Student: The site on integration host factor subunit beta includes a distinctive loop proline, of the kind this protein family wedges into DNA. The target sequence is: MKKSDFIDSLSNNLNNYSEIDISISADLIQKAIIDSLKKRHRIEIRGFGTFCIRDRKSIRARNPKSGESIELPKRSIPYFRASKLLKQRIN

The starting nanobody is: QLQLVETGGGLVKPGGSLRLSCVVSGFNIAYIGLAWVRQAPGKELEWVSSIIPVLDETYYEDSVKGRFTISTDNAKNTLYLQMSSLKPEDTAVYYCAREELLDDGGIDFHWGQGTQVTVSS

The predicted pose of the binder on its target:
């Protein structure tokens, strides 16, 4: 699926409603996200958020439940940042 | 909600093999970073191995390279650790973990209840 075809599909779905439900097209959105991440491309879904791969140096991470920490080596990690619109909807 | 349930631990002789499994629910493992960590008796937590399923990229702590293999089955939403050539030093509680990258660049670690692996004569 071309990027422009994907954007056109989302725009058409958004035109038909008074509220957004990204889960309606879950399989197509999941495949688009996965395909972009495999290529290490950043993908932005307007009204929802941005997915990318970030490279991180060695870091100390913690378990939020126990507070216990661990040293992690350098690595790549998937990252999601919610859009302003999505944040407004879940508030 | 995220749940991580580890299984497959047990008692094994040195040189033996075990496969650990971790069933993940509440989240699609294709979108997250996953790891195995362990804690030997009286010791601090130690990172063992990590995988980024969408990239099929794997990472190993030096002492387990060539002996342990991390993998996923995305259809079953399950993480595995195949352990071979086990040594007494591998005795520990093994935890399946999700790595969550925070907006400030920090990482939170979320893990399950663990499964005991004992390597003894």
């Amino acid at each position: 699926m071309k990027k422009s075809d994907f954007i056109d599909s989302l725009s058409n779905n958004l035109n038909n409603y008074s509220e957004i439900d990204i889960s309606i097209s879950a399989d197509l959105i999941q495949k688009a996200i996965i395909d972009s991440l495999k290529k290490r491309h950043r993908i932005e879904i307007r009204g929802f958020g941005t997915f990318c791969i970030r490279d991180r140096k060695s870091i100390r991470a913690r378990n939020p439940k126990s507070g216990e920490s661990i040293e992690l080596p350098k690595r790549s990690i998937p990252y999601f940042r919610a859009s302003k619109l999505l944040k407004q909807r879940i508030n | 909600q995220l749940q991580l349930v580890e299984t497959g631990g047990g008692l094994v002789k040195p040189g033996g093999s075990l496969r650990l499994s971790c069933v993940v629910s509440g989240f699609n493992i294709a979108y997250i970073g996953l790891a195995w960590v362990r804690q030997a008796p009286g010791k601090e937590l130690e990172w063992v191995s990590s995988i980024i399923p969408v990239l099929d990229e794997t990472y190993y702590e030096d002492s387990v390279k060539g002996r342990f293999t991390i993998s996923t089955d995305n259809a079953k939403n399950t993480l595995y650790l195949q352990m071979s050539s086990l040594k007494p030093e591998d005795t520990a509680v093994y935890y399946c973990a999700r790595e969550e990258l925070l907006d400030d660049g920090g990482i939170d670690f979320h893990w399950g209840q663990g499964t005991q692996v004992t390597v003894s004569s």

How does it meet that proline?

Tutor: Numbering sequentially along each chain, that is target P64, which lies against D108 and H110 in the binder's CDR3. All structures and outcomes here come from computation, not experiment.

Student: Would one expect A30L with Y31L, in CDR1, to bind less well than the start?

Tutor: No, better binding is predicted, and both replacements carry forward. Binder position 30 still rests on target I34. Binder Y31 lies against target Q30, I33 and I34, whereas L31 only grazes that helix, and CDR3 loses its backbone hydrogen bonds and salt bridge to target R62. These contacts don't explain the gain, and neither replacement can be credited alone.

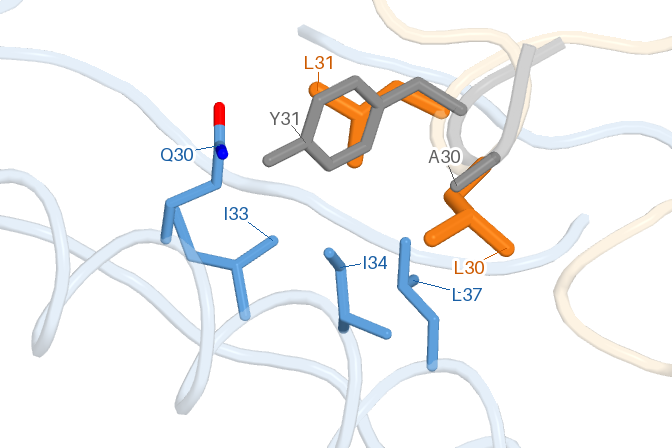
A30L and Y31L near target Q30, I33, I34 and L37, with old side chains gray, new ones orange and target residues blue. Dashes in these pictures mark polar contacts in a single prediction; the discussion ignores those that don't recur across predictions.

Student: Imagine adding only G33Q, in CDR1. How would affinity compare with the best design so far?

Tutor: Predicted affinity is far lower. Binder G33 just brushes target P78, and with glutamine no reliable binding arrangement emerges. There may be little room for a side chain.

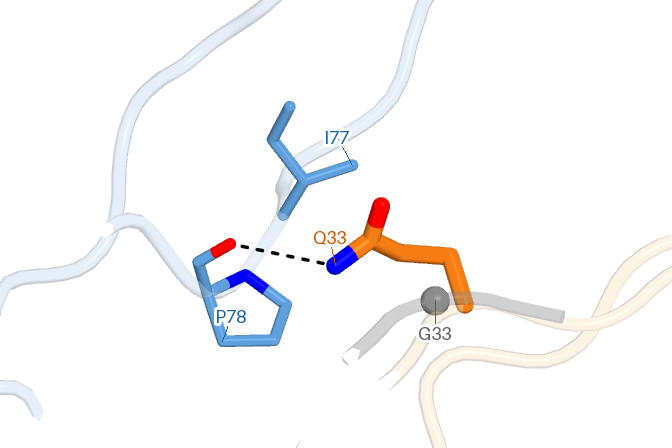
G33Q beside target I77 and P78.

Student: Is L102T, in CDR3, worse at binding?

Tutor: No, it's predicted to be better, and it stays. Both side chains hardly reach target Y79, but binder I107 and F109 regain their backbone hydrogen bonds with target R62, and binder H110 settles against target P64. The smaller, polar threonine may help indirectly, through the loop's shape.

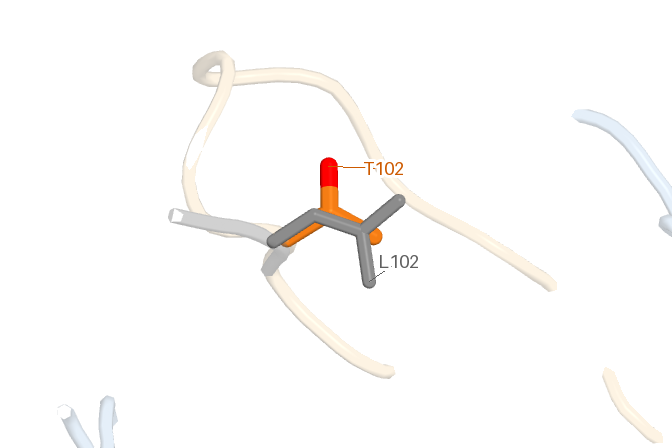
L102T, with no target residue close enough to draw.

Student: Is weaker binding expected from G33D with Y59E, in CDR1 and CDR2?

Tutor: Yes, far weaker binding is predicted, with no dependable model of the complex. Binder Y59 lies on target R75 and hydrogen-bonds to the backbone of target S76. Losing that ring, crowding target P78 with aspartate, or both could be responsible.

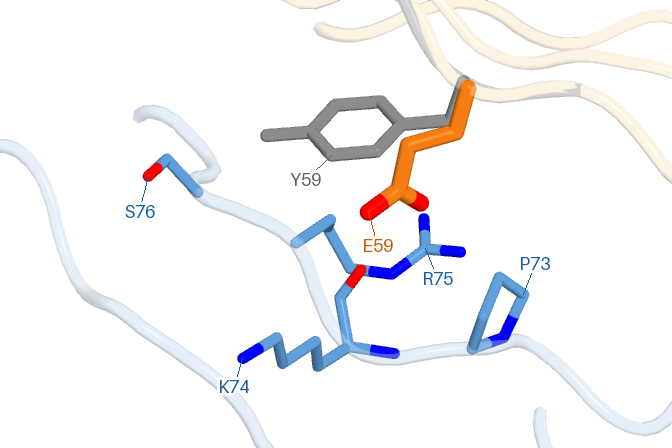
Y59E near target P73, K74, R75 and S76, with the variant laid onto the earlier design's pose.

Student: Suppose the only difference is V54I, in CDR2. How does affinity compare?

Tutor: It is predicted to be lower. Either residue touches target I34, L37 and K38, so the contacts offer no clear cause. Perhaps valine already fills the space against this helix.

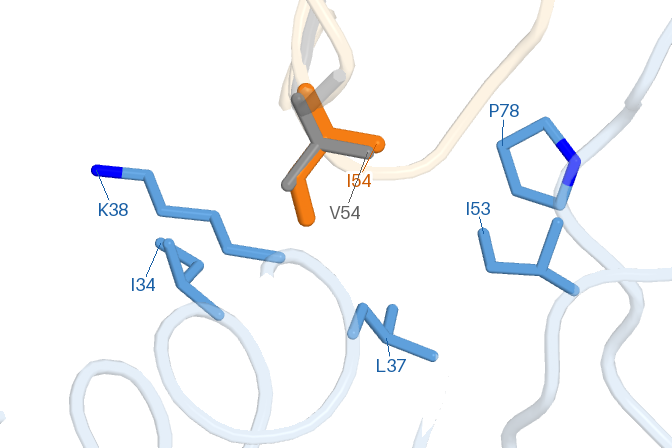
V54I among target I34, L37 and K38.

Student: Is L55D, next door, worse than the best design so far?

Tutor: Yes, far worse in the prediction. Binder L55 nestles against target K38, R40 and I53. Aspartate trades that packing for a salt bridge to R40, while binder I107 picks up target I77. The charge pair apparently cannot replace leucine's nonpolar surface.

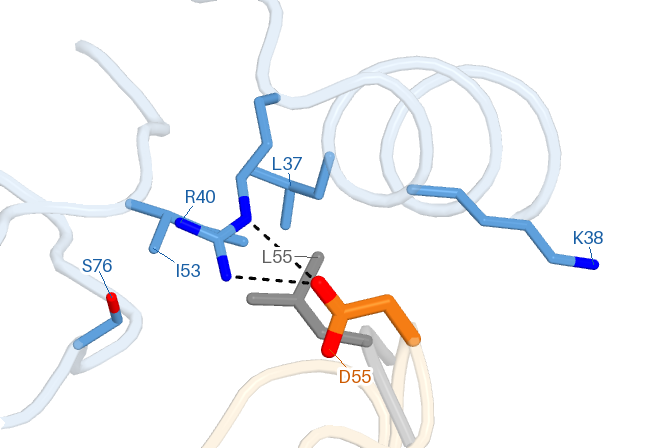
L55D near target K38, R40 and I53.

Student: Would one expect L31F in CDR1 with E99P in CDR3 to bind less well?

Tutor: Yes, much weaker binding is expected, and the binder's placement becomes uncertain. Proline cannot keep binder E99's salt bridge to target R75, and it constrains the backbone. Phenylalanine adds bulk where binder L31 skims the target helix. Their effects can't be separated.

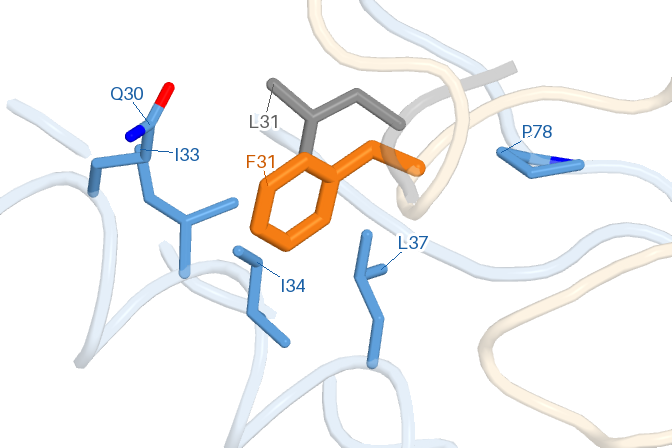
L31F near target Q30, I33, I34 and L37, with the variant laid onto the earlier design's pose.

Student: Picture L55Y together with Y59E, both in CDR2. What happens to affinity?

Tutor: Computed affinity falls sharply, and no trustworthy complex emerges. Tyrosine may fit leucine's place by target K38, R40 and I53 poorly, while glutamate removes the ring lying on target R75. Both designs containing Y59E fare badly, but neither isolates it.

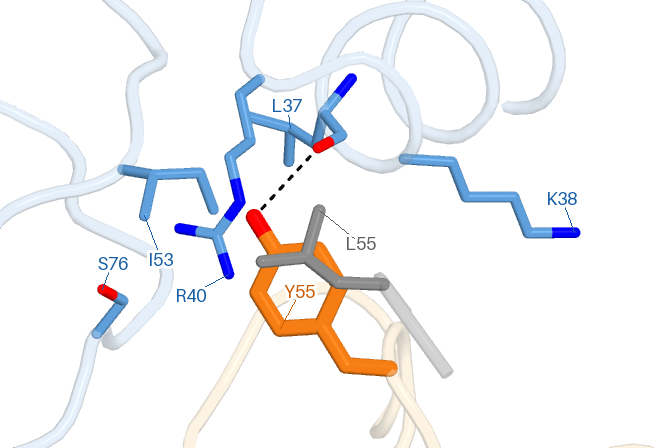
L55Y near target K38, R40 and I53.

Student: Is G105V, in CDR3, a worse binder?

Tutor: Yes, it's predicted to be much worse. The backbone of binder G105 hydrogen-bonds to target R56, whereas valine makes no lasting contact. Binder L101 also loses target R54, and binder I107 loses target L72 and its backbone bond to R62. A new hydrogen bond from binder Q39 to target E68 doesn't compensate. Glycine probably permits a turn that valine resists.

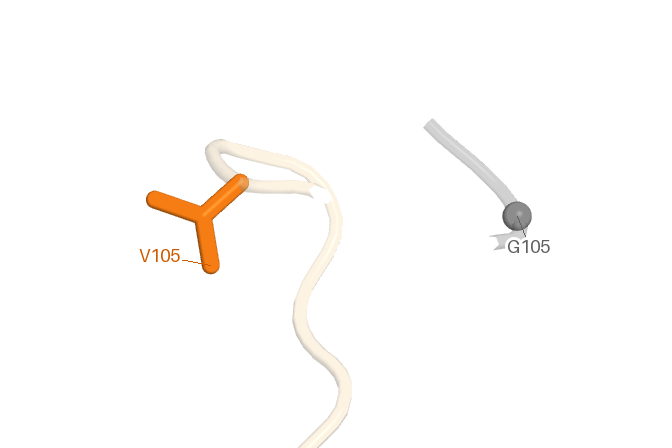
G105V, with the old binder laid onto the new pose and no target residue close enough to draw.

Student: Is weaker binding predicted with L55R?

Tutor: Yes, weaker binding is predicted. Arginine keeps leucine's contact with target R40 and I53 and hydrogen-bonds to the backbone of target K38. However, it puts a positive charge beside R40, whose salt bridge with binder E57 disappears. Repulsion is a plausible cause.

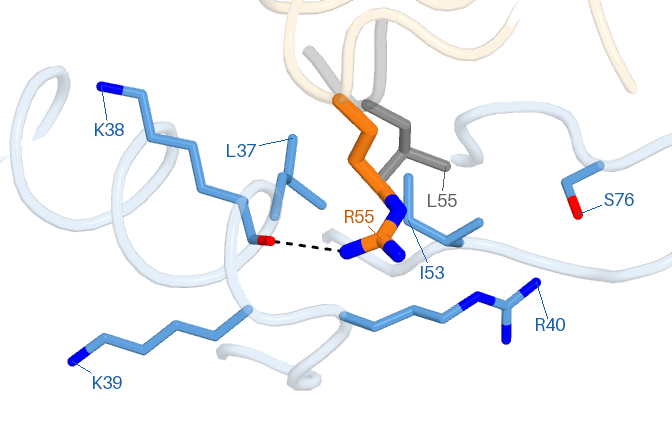
L55R near target K38, R40 and I53.

Student: Imagine S50R and L55Y together in CDR2. How would affinity compare?

Tutor: It is predicted to be far lower, with no convincing bound arrangement. Binder S50 sits at the edge of target R75, so arginine could bring crowding and like charge there. Tyrosine may also disturb the packing at binder position 55, so the blame is unresolved.

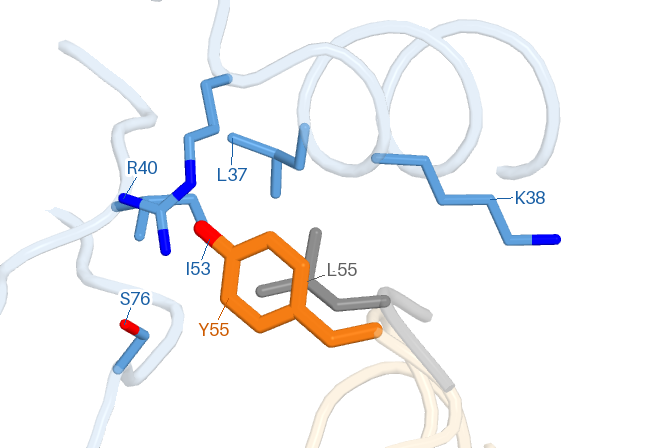
L55Y beside target L37, K38, R40 and I53.

Student: Is E57L, also in CDR2, worse at binding?

Tutor: Yes, far worse by prediction. Binder E57 forms a salt bridge with target R40 and a hydrogen bond with target S76. Leucine's side chain can make neither, which may be why this design finds no reliable placement.

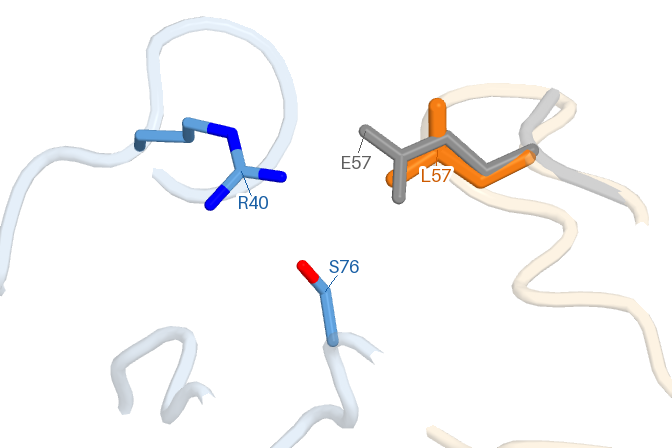
E57L near target R40 and S76, with the variant laid onto the earlier design's pose.

Student: Would one expect D108E, in CDR3, to bind less well?

Tutor: No, comparable binding is expected, and aspartate stays. Either acid rests against target P64, suggesting that the extra length is tolerated. Binder W47 loses contact with target I70 at no evident cost.

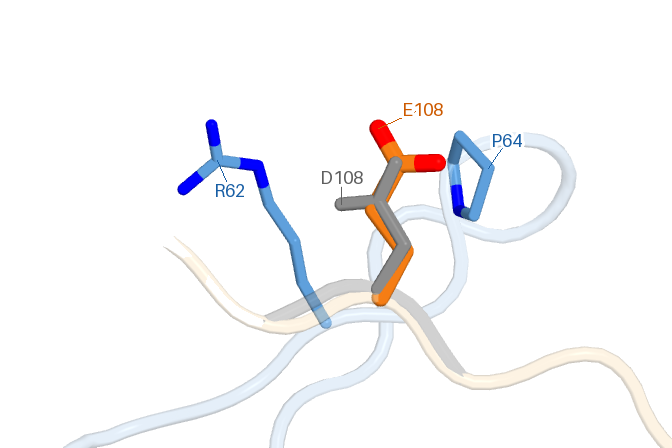
D108E beside target R62 and P64.

Student: Suppose a design adds G33R in CDR1 and I107L in CDR3. Where does its affinity stand?

Tutor: Far lower, according to the prediction, and its position on the target is unsettled. Arginine may crowd target P78, which would fit the other replacements of binder G33. Leucine could also upset binder I107's fit against target I59, A61 and L72.

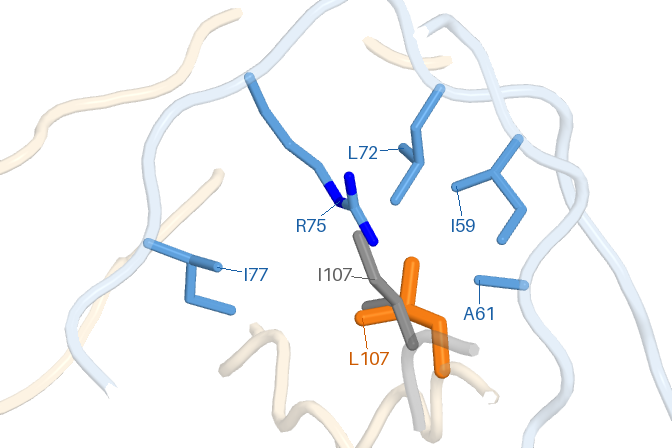
I107L among target I59, A61 and L72.

Student: Is F109L, in CDR3, worse than the best design so far?

Tutor: No, it's predicted to bind better, and it carries forward. Leucine retains phenylalanine's contacts with target A61 and I70 and its backbone bond with target R62. It gives up target L72, and binder W47 loses target I70. A smaller side chain might sit more comfortably, but the contacts alone don't explain the gain.

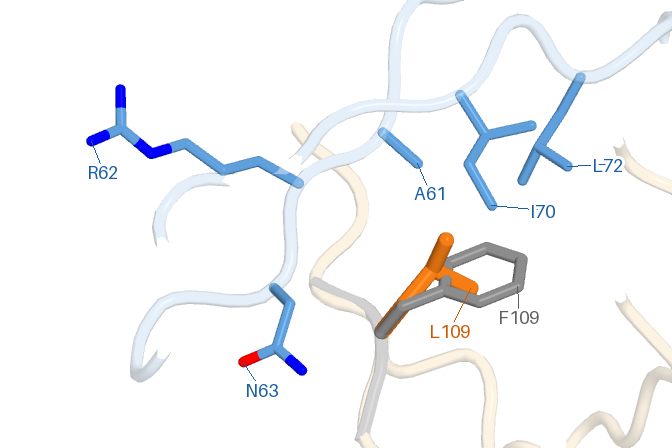
F109L near target A61, R62, I70 and L72.

Student: Is weaker binding expected from I107T?

Tutor: Yes, much weaker binding is expected. Threonine keeps target A61 and the backbone bond to R62, and adds a hydrogen bond to target R56, but loses target I59 and L72. Binder E99 gains packing on target L72, R75 and I77, while binder D103 loses its bond to target Y79 and binder L109 leaves target I70. This nonpolar patch seems to need isoleucine's larger hydrocarbon surface.

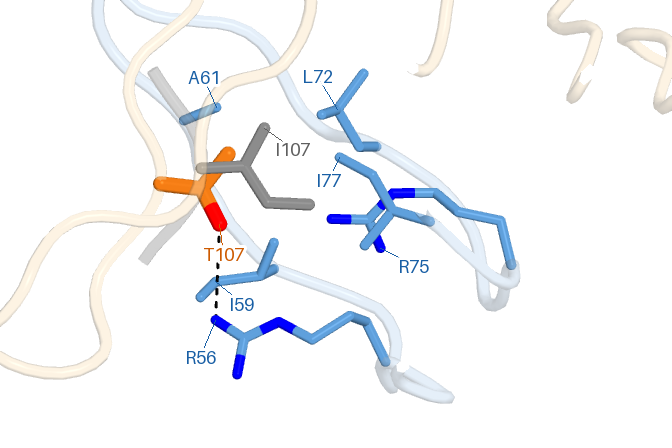
I107T near target R56, I59, A61 and L72.

Student: Imagine changing only L101I, in CDR3. How would affinity compare?

Tutor: Modelled affinity is far lower. Both isomers touch target R54, R56, I77 and Y79, yet binder D103 loses its hydrogen bond to Y79 and binder I107 loses target L72. Branching nearer the backbone may shift the loop.

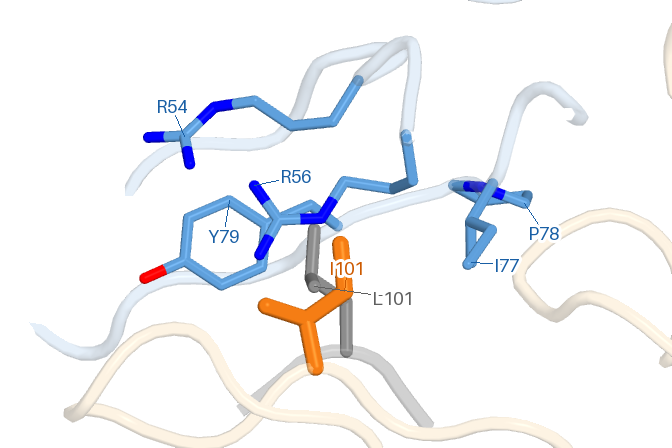
L101I among target R54, R56, I77 and Y79.

Student: Which design is best overall?

Tutor: The one with A30L, Y31L, L102T and F109L, predicted to bind far better than the start, with a confidently modelled interface: QLQLVETGGGLVKPGGSLRLSCVVSGFNILLIGLAWVRQAPGKELEWVSSIIPVLDETYYEDSVKGRFTISTDNAKNTLYLQMSSLKPEDTAVYYCAREELTDDGGIDLHWGQGTQVTVSS

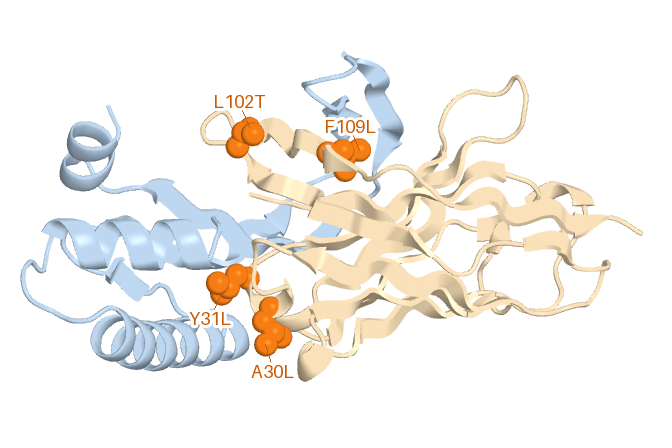
The whole final complex, with the target pale blue, the binder pale orange and side chains that differ from the start as orange spheres.

Student: What does this target want from a binder?

Tutor: The predictions favor closely fitted nonpolar side chains along the target's strands: binder L101 against target I77 and Y79, binder I107 against target I59, A61 and L72, and binder L109 against target A61 and I70. They favor a CDR3 with G105 and T102, its backbone hydrogen-bonded to target R56 and R62. Binder framework residues V37, L45, W47 and W111 extend the contact across target E68 to P73.

Around the target's helix, they favor the binder's L30 and L31 as a pair, compact V54 and nonpolar L55. Binder acids E57 and E99 meet target R40 and R75 respectively, and binder Y59 lays its ring on R75, though positions 59 and 99 change only alongside other replacements.

They argue against adding side chains at binder G33 or G105, putting either charge at 55, removing the acid at 57, or placing a small polar residue at 107. Even isoleucine at 54 or 101 lowers predicted affinity, so shape appears to matter as well as hydrophobicity.